Biochemist: The binder covers a patch of helix, strand and loop on a short-chain dehydrogenase from Actinomycetota.

The target is: METNETPTYPEGRNLLKGKSVVITAAAGSGIGFATAKRCAEEGARVLLSDTHENRLAESVSSLQSKQFEAYGIPCDVTKENEVQELFNFAITKFETVDVMINNAGLGGQSDLINMADEEWQKVLDVTLNGTMRCTRAALRHMIPLQRE

The starting 93-residue minibinder is: GKRIPQAENFIAKSEKEALKILEDALEYLKEKFKSSDDEGYPNILVRNPKGKIIIAFMGSVKKGKIRAIPSKSRNVKKLKKKSPKLAKLIEKN

Predicted starting complex, target first:
């Protein structure tokens, strides 16, 4: 096979050195985890969140074994108090949240023909309302810091 | 004080062995961080030989005090019910 069908995986360039990044739905092998891993490779301190505590612990362990600064907090983004606890941890321990990556509710398994209205409402709550809650929490932190 | 992530992975043949491993690991970490200003962030996984997770613990340790993350972790709640020693080692909320 002469062609290289897979691009060379790029080396980190410390683009996020000294930055704190929070990523929701970051457990497992999906886009959230890949994003968290790439941020860590760029020098970021990453806080991963997910509803699945065991899967989250495994994902965090994977990053920590590579000597990245990674932490995990289980969080259901449909619950405001859990979103507040996630951000309080980040602010208390990291002093800042520089980047908020709202990944909860992206993609996923969907059989629309068989989806009950209640399941669809849960998907909307995770994707739309969860994103709003996390973005609101991040903005409430960032605006008082007056980052110019 | 430095924030020190502590990834630890172990294999156990049974839940009883996995609980003992976690107890010993937390006692070690409690002592390791007893006098330091540093804060450890243990992420401990104990799996069976087939690779299935038996125990997952995420927490912090500072000045000899071990706390669950989050403080209302369902994993930690179950662990405390199964091990009186873990219930003593891991701080209440």
């Amino acid at each position: 096979m002469e062609t290289n069908e897979t691009p060379t995986y790029p080396e980190g360039r410390n683009l996020l050195k000294g930055k704190s990044v929070v990523i929701t739905a970051a457990a497992g092998s999906g886009i959230g985890f890949a994003t968290a891993k790439r941020c860590a490779e760029e020098g970021a301190r990453v806080l991963l969140s997910d509803t699945h505590e065991n899967r989250l612990a495994e994902s965090v362990s994977s990053l920590q074994s590579k000597q990245f600064e990674a932490y995990g907090i289980p969080c259901d983004v449909t619950k405001e108090n859990e979103v507040q606890e996630l951000f309080n941890f980040a602010i208390t321990k990291f002093e800042t949240v520089d980047v908020m990556i709202n990944n909860a509710g992206l993609g996923g398994q969907s059989d629309l023909i068989n989806m009950a209205d209640e399941e669809w409402q849960k998907v909307l709550d995770v994707t739309l309302n969860g994103t709003m809650r996390c973005t609101r929490a991040a903005l409430r932190h960032m605006i008082p810091l007056q980052r110019e | 004080g430095k924030r020190i992530p502590q990834a630890e992975n172990f294999i156990a043949k049974s839940e009883k062995e996995a609980l003992k491993i976690l107890e010993d690991a937390l006692e070690y970490l409690k002592e390791k961080f007893k006098s330091s200003d540093d804060e450890g962030y243990p992420n401990i996984l104990v799996r069976n030989p087939k690779g299935k997770i038996i125990i997952a613990f995420m927490g912090s340790v500072k000045k000899g005090k071990i706390r669950a993350i989050p403080s209302k972790s369902r994993n930690v709640k179950k662990l405390k019910k199964k091990s009186p020693k873990l219930a003593k080692l891991i701080e209440k909320n």

Structural biologist: The structures, and whether a mutation strengthens, weakens or preserves binding, are computed rather than measured. Each binder mutant is made from, and compared with, the incumbent, the best design so far.

Biochemist: Take R to Y at position 3, A to V at 7, E to G at 39 and R to M at 47. Binder R3, E39 and R47 form salt bridges with target E69, K93 and E58, and A7 touches target Q64. Do these mutations hurt binding?

Structural biologist: Yes, predicted binding suffers badly, and no reliable pose emerges. Removing those bridges together may be responsible.

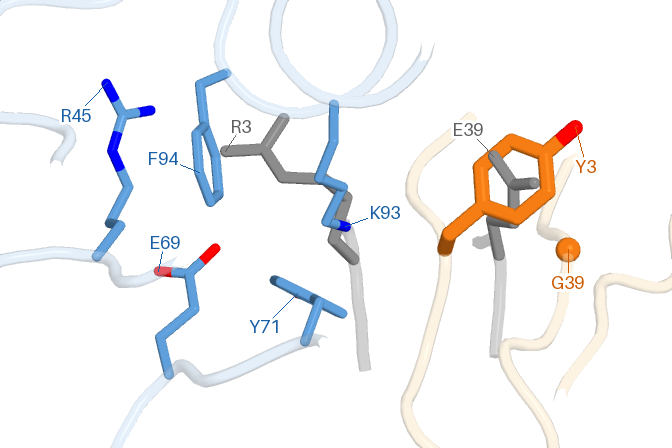
R to Y at 3 and E to G at 39 near target E69 and K93, with old side chains gray, new ones orange and target residues blue. In every panel, a dashed line is a polar contact in that particular model; the text counts only contacts that most of the models share.

Biochemist: Binder M58 rests against target L56, A57, G72 and P74. How would M to S at position 58 change engagement?

Structural biologist: It greatly weakens modelled engagement, leaving the placement uncertain. Serine is probably too small and polar for this nonpolar patch.

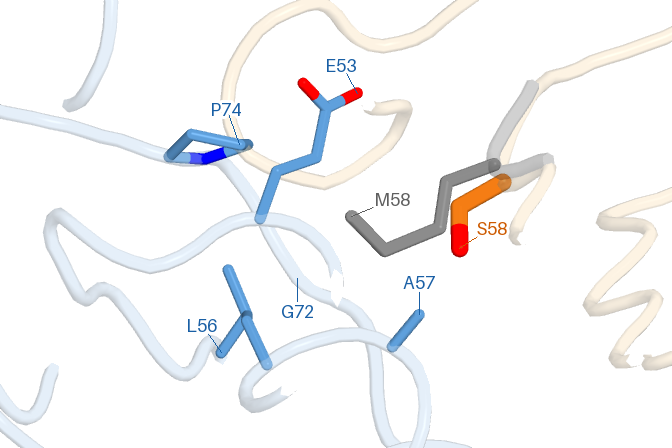
M to S at 58, overlaid on the incumbent's pose, near target L56, A57 and P74.

Biochemist: Next come R to V at position 3, P to D at 5, M to I at 58 and R to E at 74. Binder P5 meets target Q64, E69 and Y71, while R74 grazes target E53. Does this mutant bind less or more avidly?

Structural biologist: Less avidly, by prediction. D5 replaces binder E39 as the salt-bridge partner of target K93, and I58 misses target G72. The new bridge apparently cannot offset the losses.

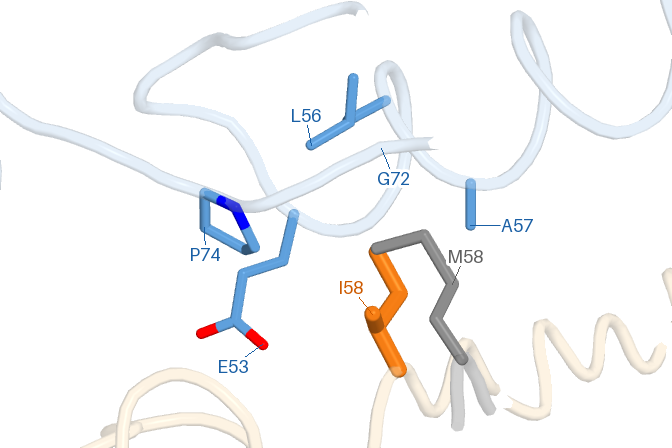
M to I at 58 near target L56, A57, G72 and P74.

Biochemist: Binder L45 lies against target A57 and E58, and S73 hydrogen-bonds to target E53. Do R to Q at position 3, E to S at 39, L to Y at 45 and S to Y at 73 hurt?

Structural biologist: Yes, computed binding falls. The binder shifts, Y45 bonds to the target backbone, and Q3 and Y73 find no lasting partner. The bulky tyrosines may force the move.

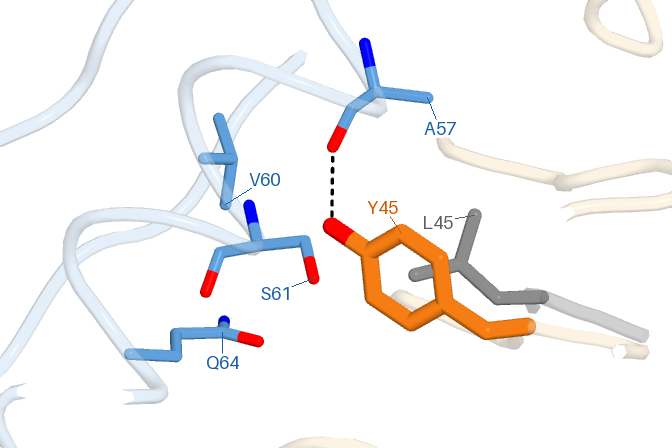
L to Y at 45 near target A57 and S61, with the old binder overlaid on the new pose.

Biochemist: Binder N75, in a helix, hydrogen-bonds to target E53 and N54. What does N to Q at position 75 do to engagement?

Structural biologist: Predicted engagement drops sharply, with no dependable pose. The extra methylene probably pushes the amide out of register.

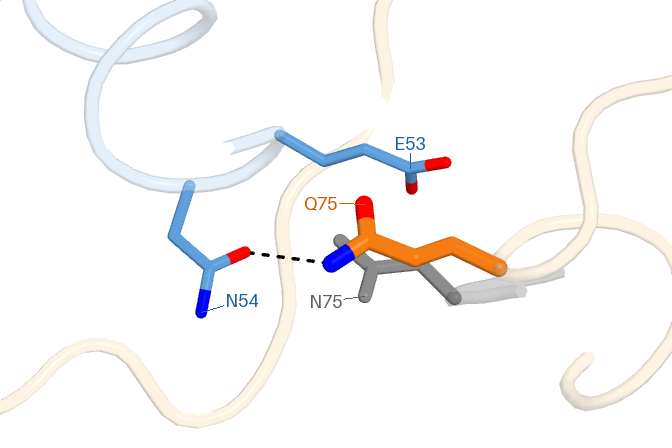
N to Q at 75 near target E53 and N54.

Biochemist: Binder loop residue N48 has no stable target contact. Is binding less or more avid with N to D at position 48?

Structural biologist: Less avid, in the model. D48 has no partner either, and binder R3 loses target F94. The contacts don't really explain this.

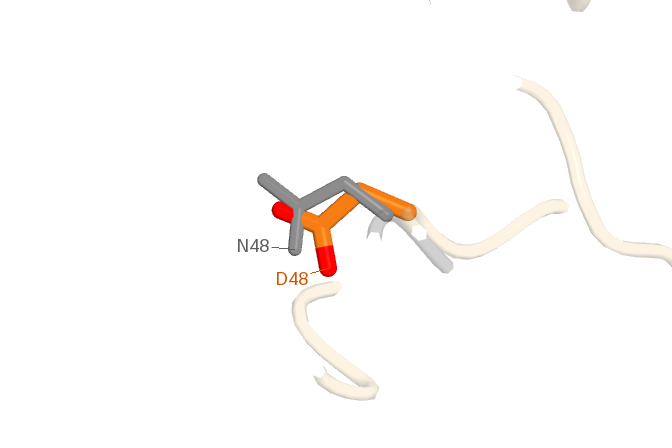
N to D at 48, with no target residue close enough to draw.

Biochemist: Binder I53 sits against target N54 and E58. Is it harmful to combine R to A at position 3, I to V at 53, S to N at 73 and R to N at 74?

Structural biologist: Yes, expected binding declines. A3 has no salt bridge, V53 misses target N54, and N73 only brushes target E53. Any of these could contribute.

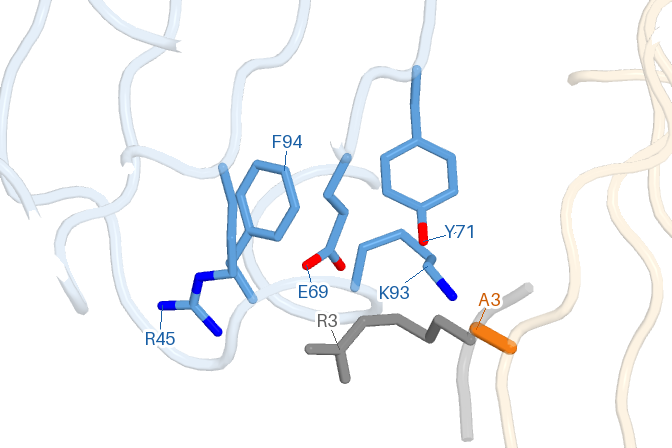
R to A at 3 near target E69, Y71 and K93.

Biochemist: Binder Y41 contacts target Y71 and F89, and I69 contacts target I73 and F89. How does engagement respond to R to Q at position 3, Y to L at 41, R to Q at 47 and I to F at 69?

Structural biologist: It is predicted to be much weaker, without a trustworthy pose. Lost salt bridges and reshaped packing around target F89 are both plausible causes.

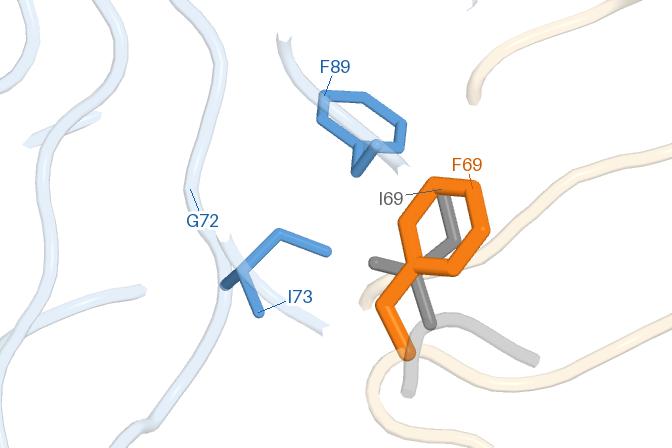
I to F at 69 near target I73 and F89.

Biochemist: Consider R to I at position 3, L to F at 45, R to L at 47 and R to H at 74. Binder L45 and R47 both touch target E58. Less or more avid?

Structural biologist: Far less avid, by computation, and the pose is unresolved. Greasy side chains may suit that glutamate poorly once its charged partner is gone.

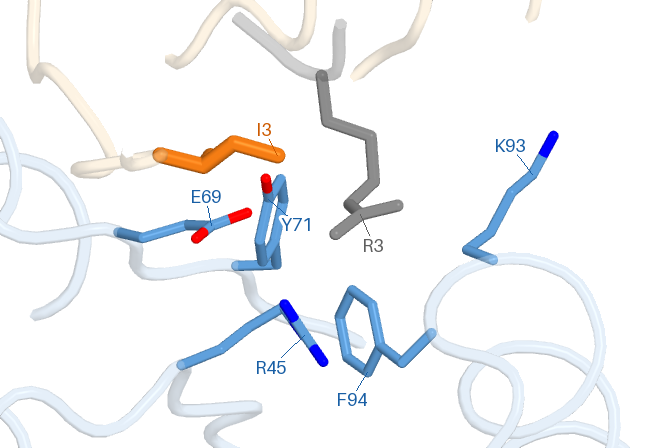
R to I at 3, overlaid on the incumbent's pose, near target R45, E69 and F94.

Biochemist: Does S to I at position 73, replacing the binder serine bonded to target E53, hurt binding?

Structural biologist: Yes, severely, according to the prediction, which gives no convincing pose. Isoleucine's side chain cannot hydrogen-bond and may crowd the carboxylate.

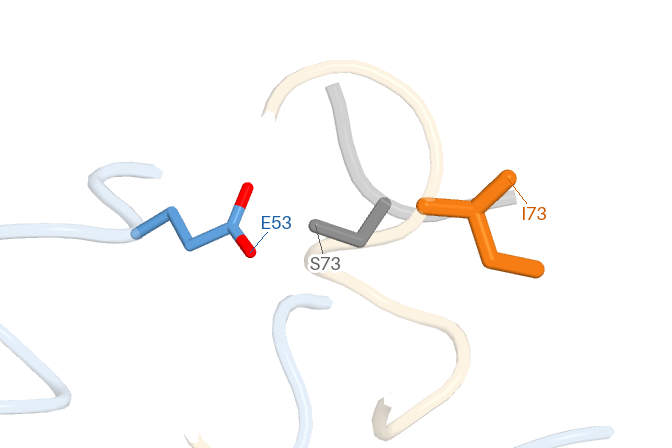
S to I at 73, overlaid on the incumbent's pose, near target E53.

Biochemist: How would S to N at position 73, at that same contact, alter engagement?

Structural biologist: It weakens modelled engagement. N73 scarcely meets target E53, and binder A56 loses target N54. Polarity alone seems insufficient, so serine's size probably matters.

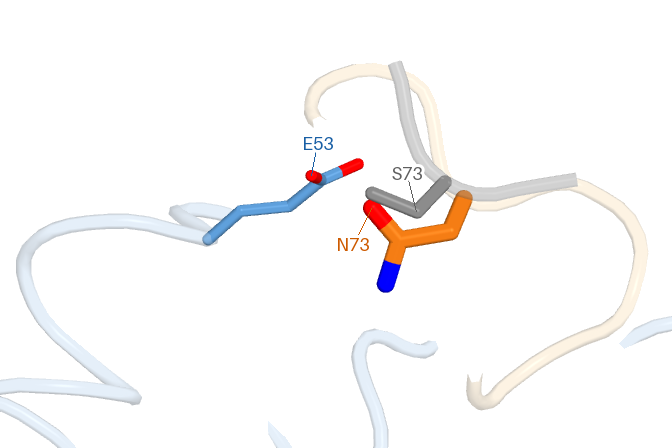
S to N at 73 near target E53.

Biochemist: Now take R to W at position 3, Q to L at 6, I to E at 11 and L to I at 45. Besides its salt bridge, binder R3 lies near the like-charged target R45. Q6 skims target Q64, and I11 lacks a steady partner. Does this mutant bind less or more avidly?

Structural biologist: More avidly, by prediction, so it becomes the incumbent. W3 lies against target F68, E69 and Y71 and hydrogen-bonds to Y71, while I45 retains target E58. Trading charge repulsion for aromatic packing may help, though no mutation here is isolated.

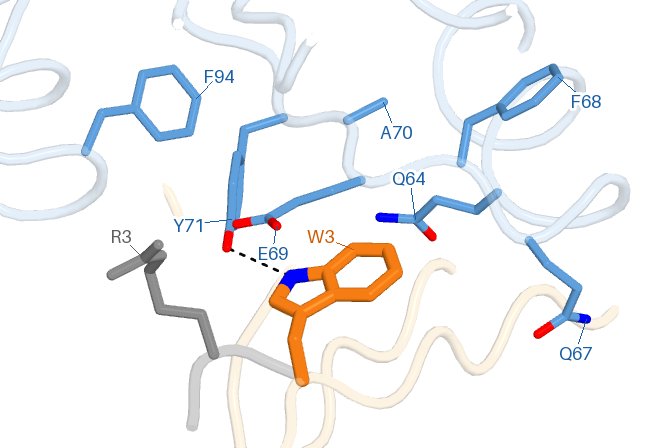
R to W at 3 near target F68, E69 and Y71.

Biochemist: In this incumbent, A7 nestles against target S61, Q64 and S65. Does A to D at position 7 hurt?

Structural biologist: Yes, computed binding falls steeply. D7 hydrogen-bonds to target S61 but loses Q64. Pressing a charge against that helix probably costs more than the bond repays.

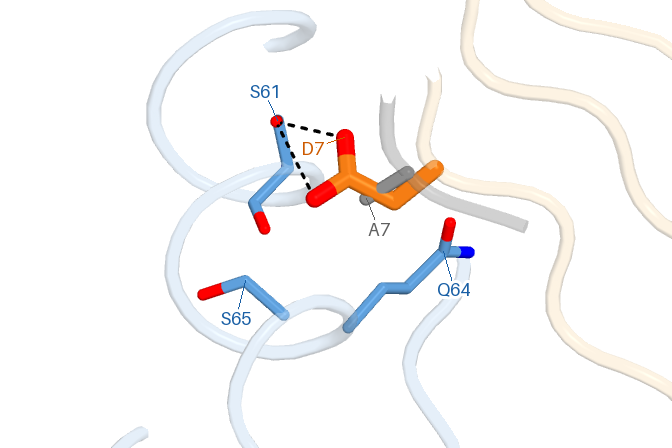
A to D at 7 near target S61, Q64 and S65.

Biochemist: Binder S60, on the third strand, makes no persistent target contact. How would S to E at position 60 change engagement?

Structural biologist: It strengthens predicted engagement and is carried forward. E60 forms a salt bridge with target K93, while binder E39 loses its own. Glutamate may reach that lysine better from here.

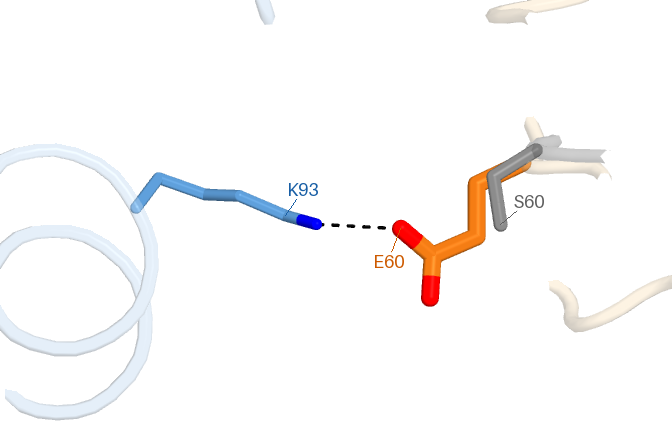
S to E at 60 near target K93.

Biochemist: Binder Y41 now hydrogen-bonds to target Q64 and K93, M58 covers target A57, V60 and G72, I69 touches target F89, and K65 has no regular partner. Is binding less or more avid with Y to F at position 41, M to I at 58, K to N at 65 and I to L at 69?

Structural biologist: Much less avid, in the model. All but N65 still pack against the target, but F41 lacks the hydrogen bonds, and binder W3 loses target F68 and its bond to Y71. Contacts gained elsewhere apparently don't compensate.

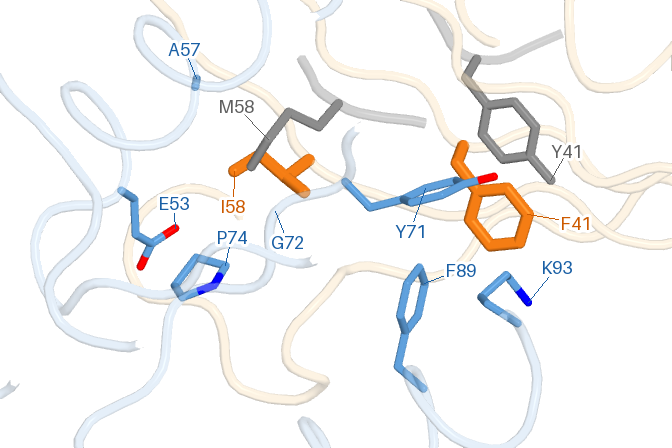
M to I at 58 and Y to F at 41 near target A57, Y71, F89 and K93.

Biochemist: Binder P5 now leans on target Q64 and Q67. Does P to S at position 5 hurt?

Structural biologist: Yes, predicted binding is far poorer. S5 keeps only target Q64, and binder Y41 loses its backbone bond to that residue. Proline's rigidity may hold this edge in place.

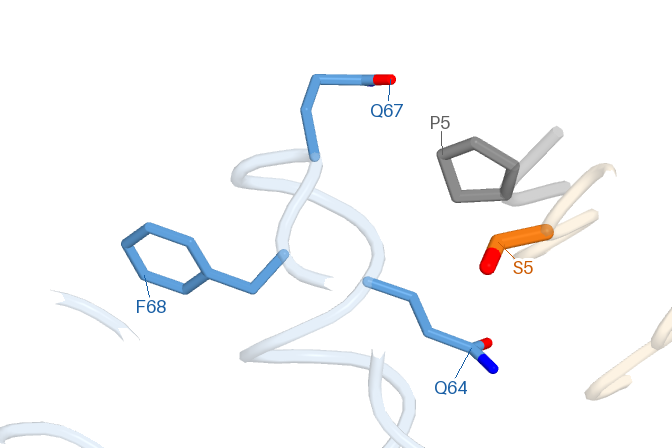
P to S at 5 near target Q64, Q67 and F68.

Biochemist: Which design is best overall?

Structural biologist: The incumbent carrying W3, L6, E11, I45 and E60, predicted to bind far better than the start, with a confidently modelled interface: GKWIPLAENFEAKSEKEALKILEDALEYLKEKFKSSDDEGYPNIIVRNPKGKIIIAFMGEVKKGKIRAIPSKSRNVKKLKKKSPKLAKLIEKN

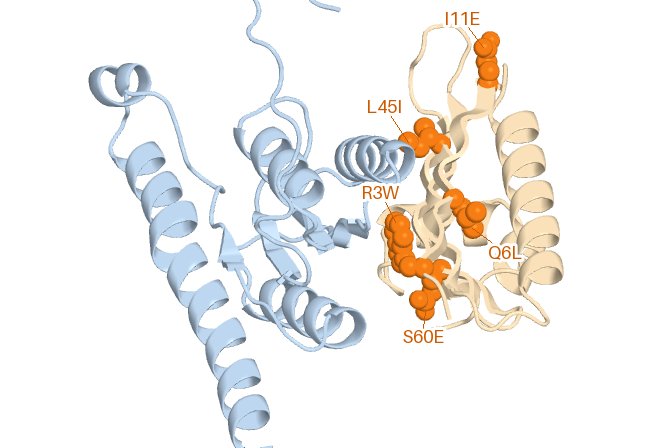
The final complex, with the target pale blue, the binder pale orange and mutated side chains as orange spheres.

Biochemist: What does this target want from a binder?

Structural biologist: The predictions favor nonpolar packing flanked by well-fitted polar contacts. For packing, that means tryptophan at 3 against target F68 and Y71, although it arrives with other mutations, plus proline at 5, a small alanine at 7, tyrosine at 41, methionine at 58, and aliphatic residues at 45, 53 and 69. For polar contacts, they favor binder R47 opposite target E58, E60 opposite target K93, and the short S73 and N75 beside target E53 and N54.

They disfavor aspartate at 7 or 48, serine at 5 or 58, larger side chains at 73 or 75, and combinations that strip several salt bridges at once.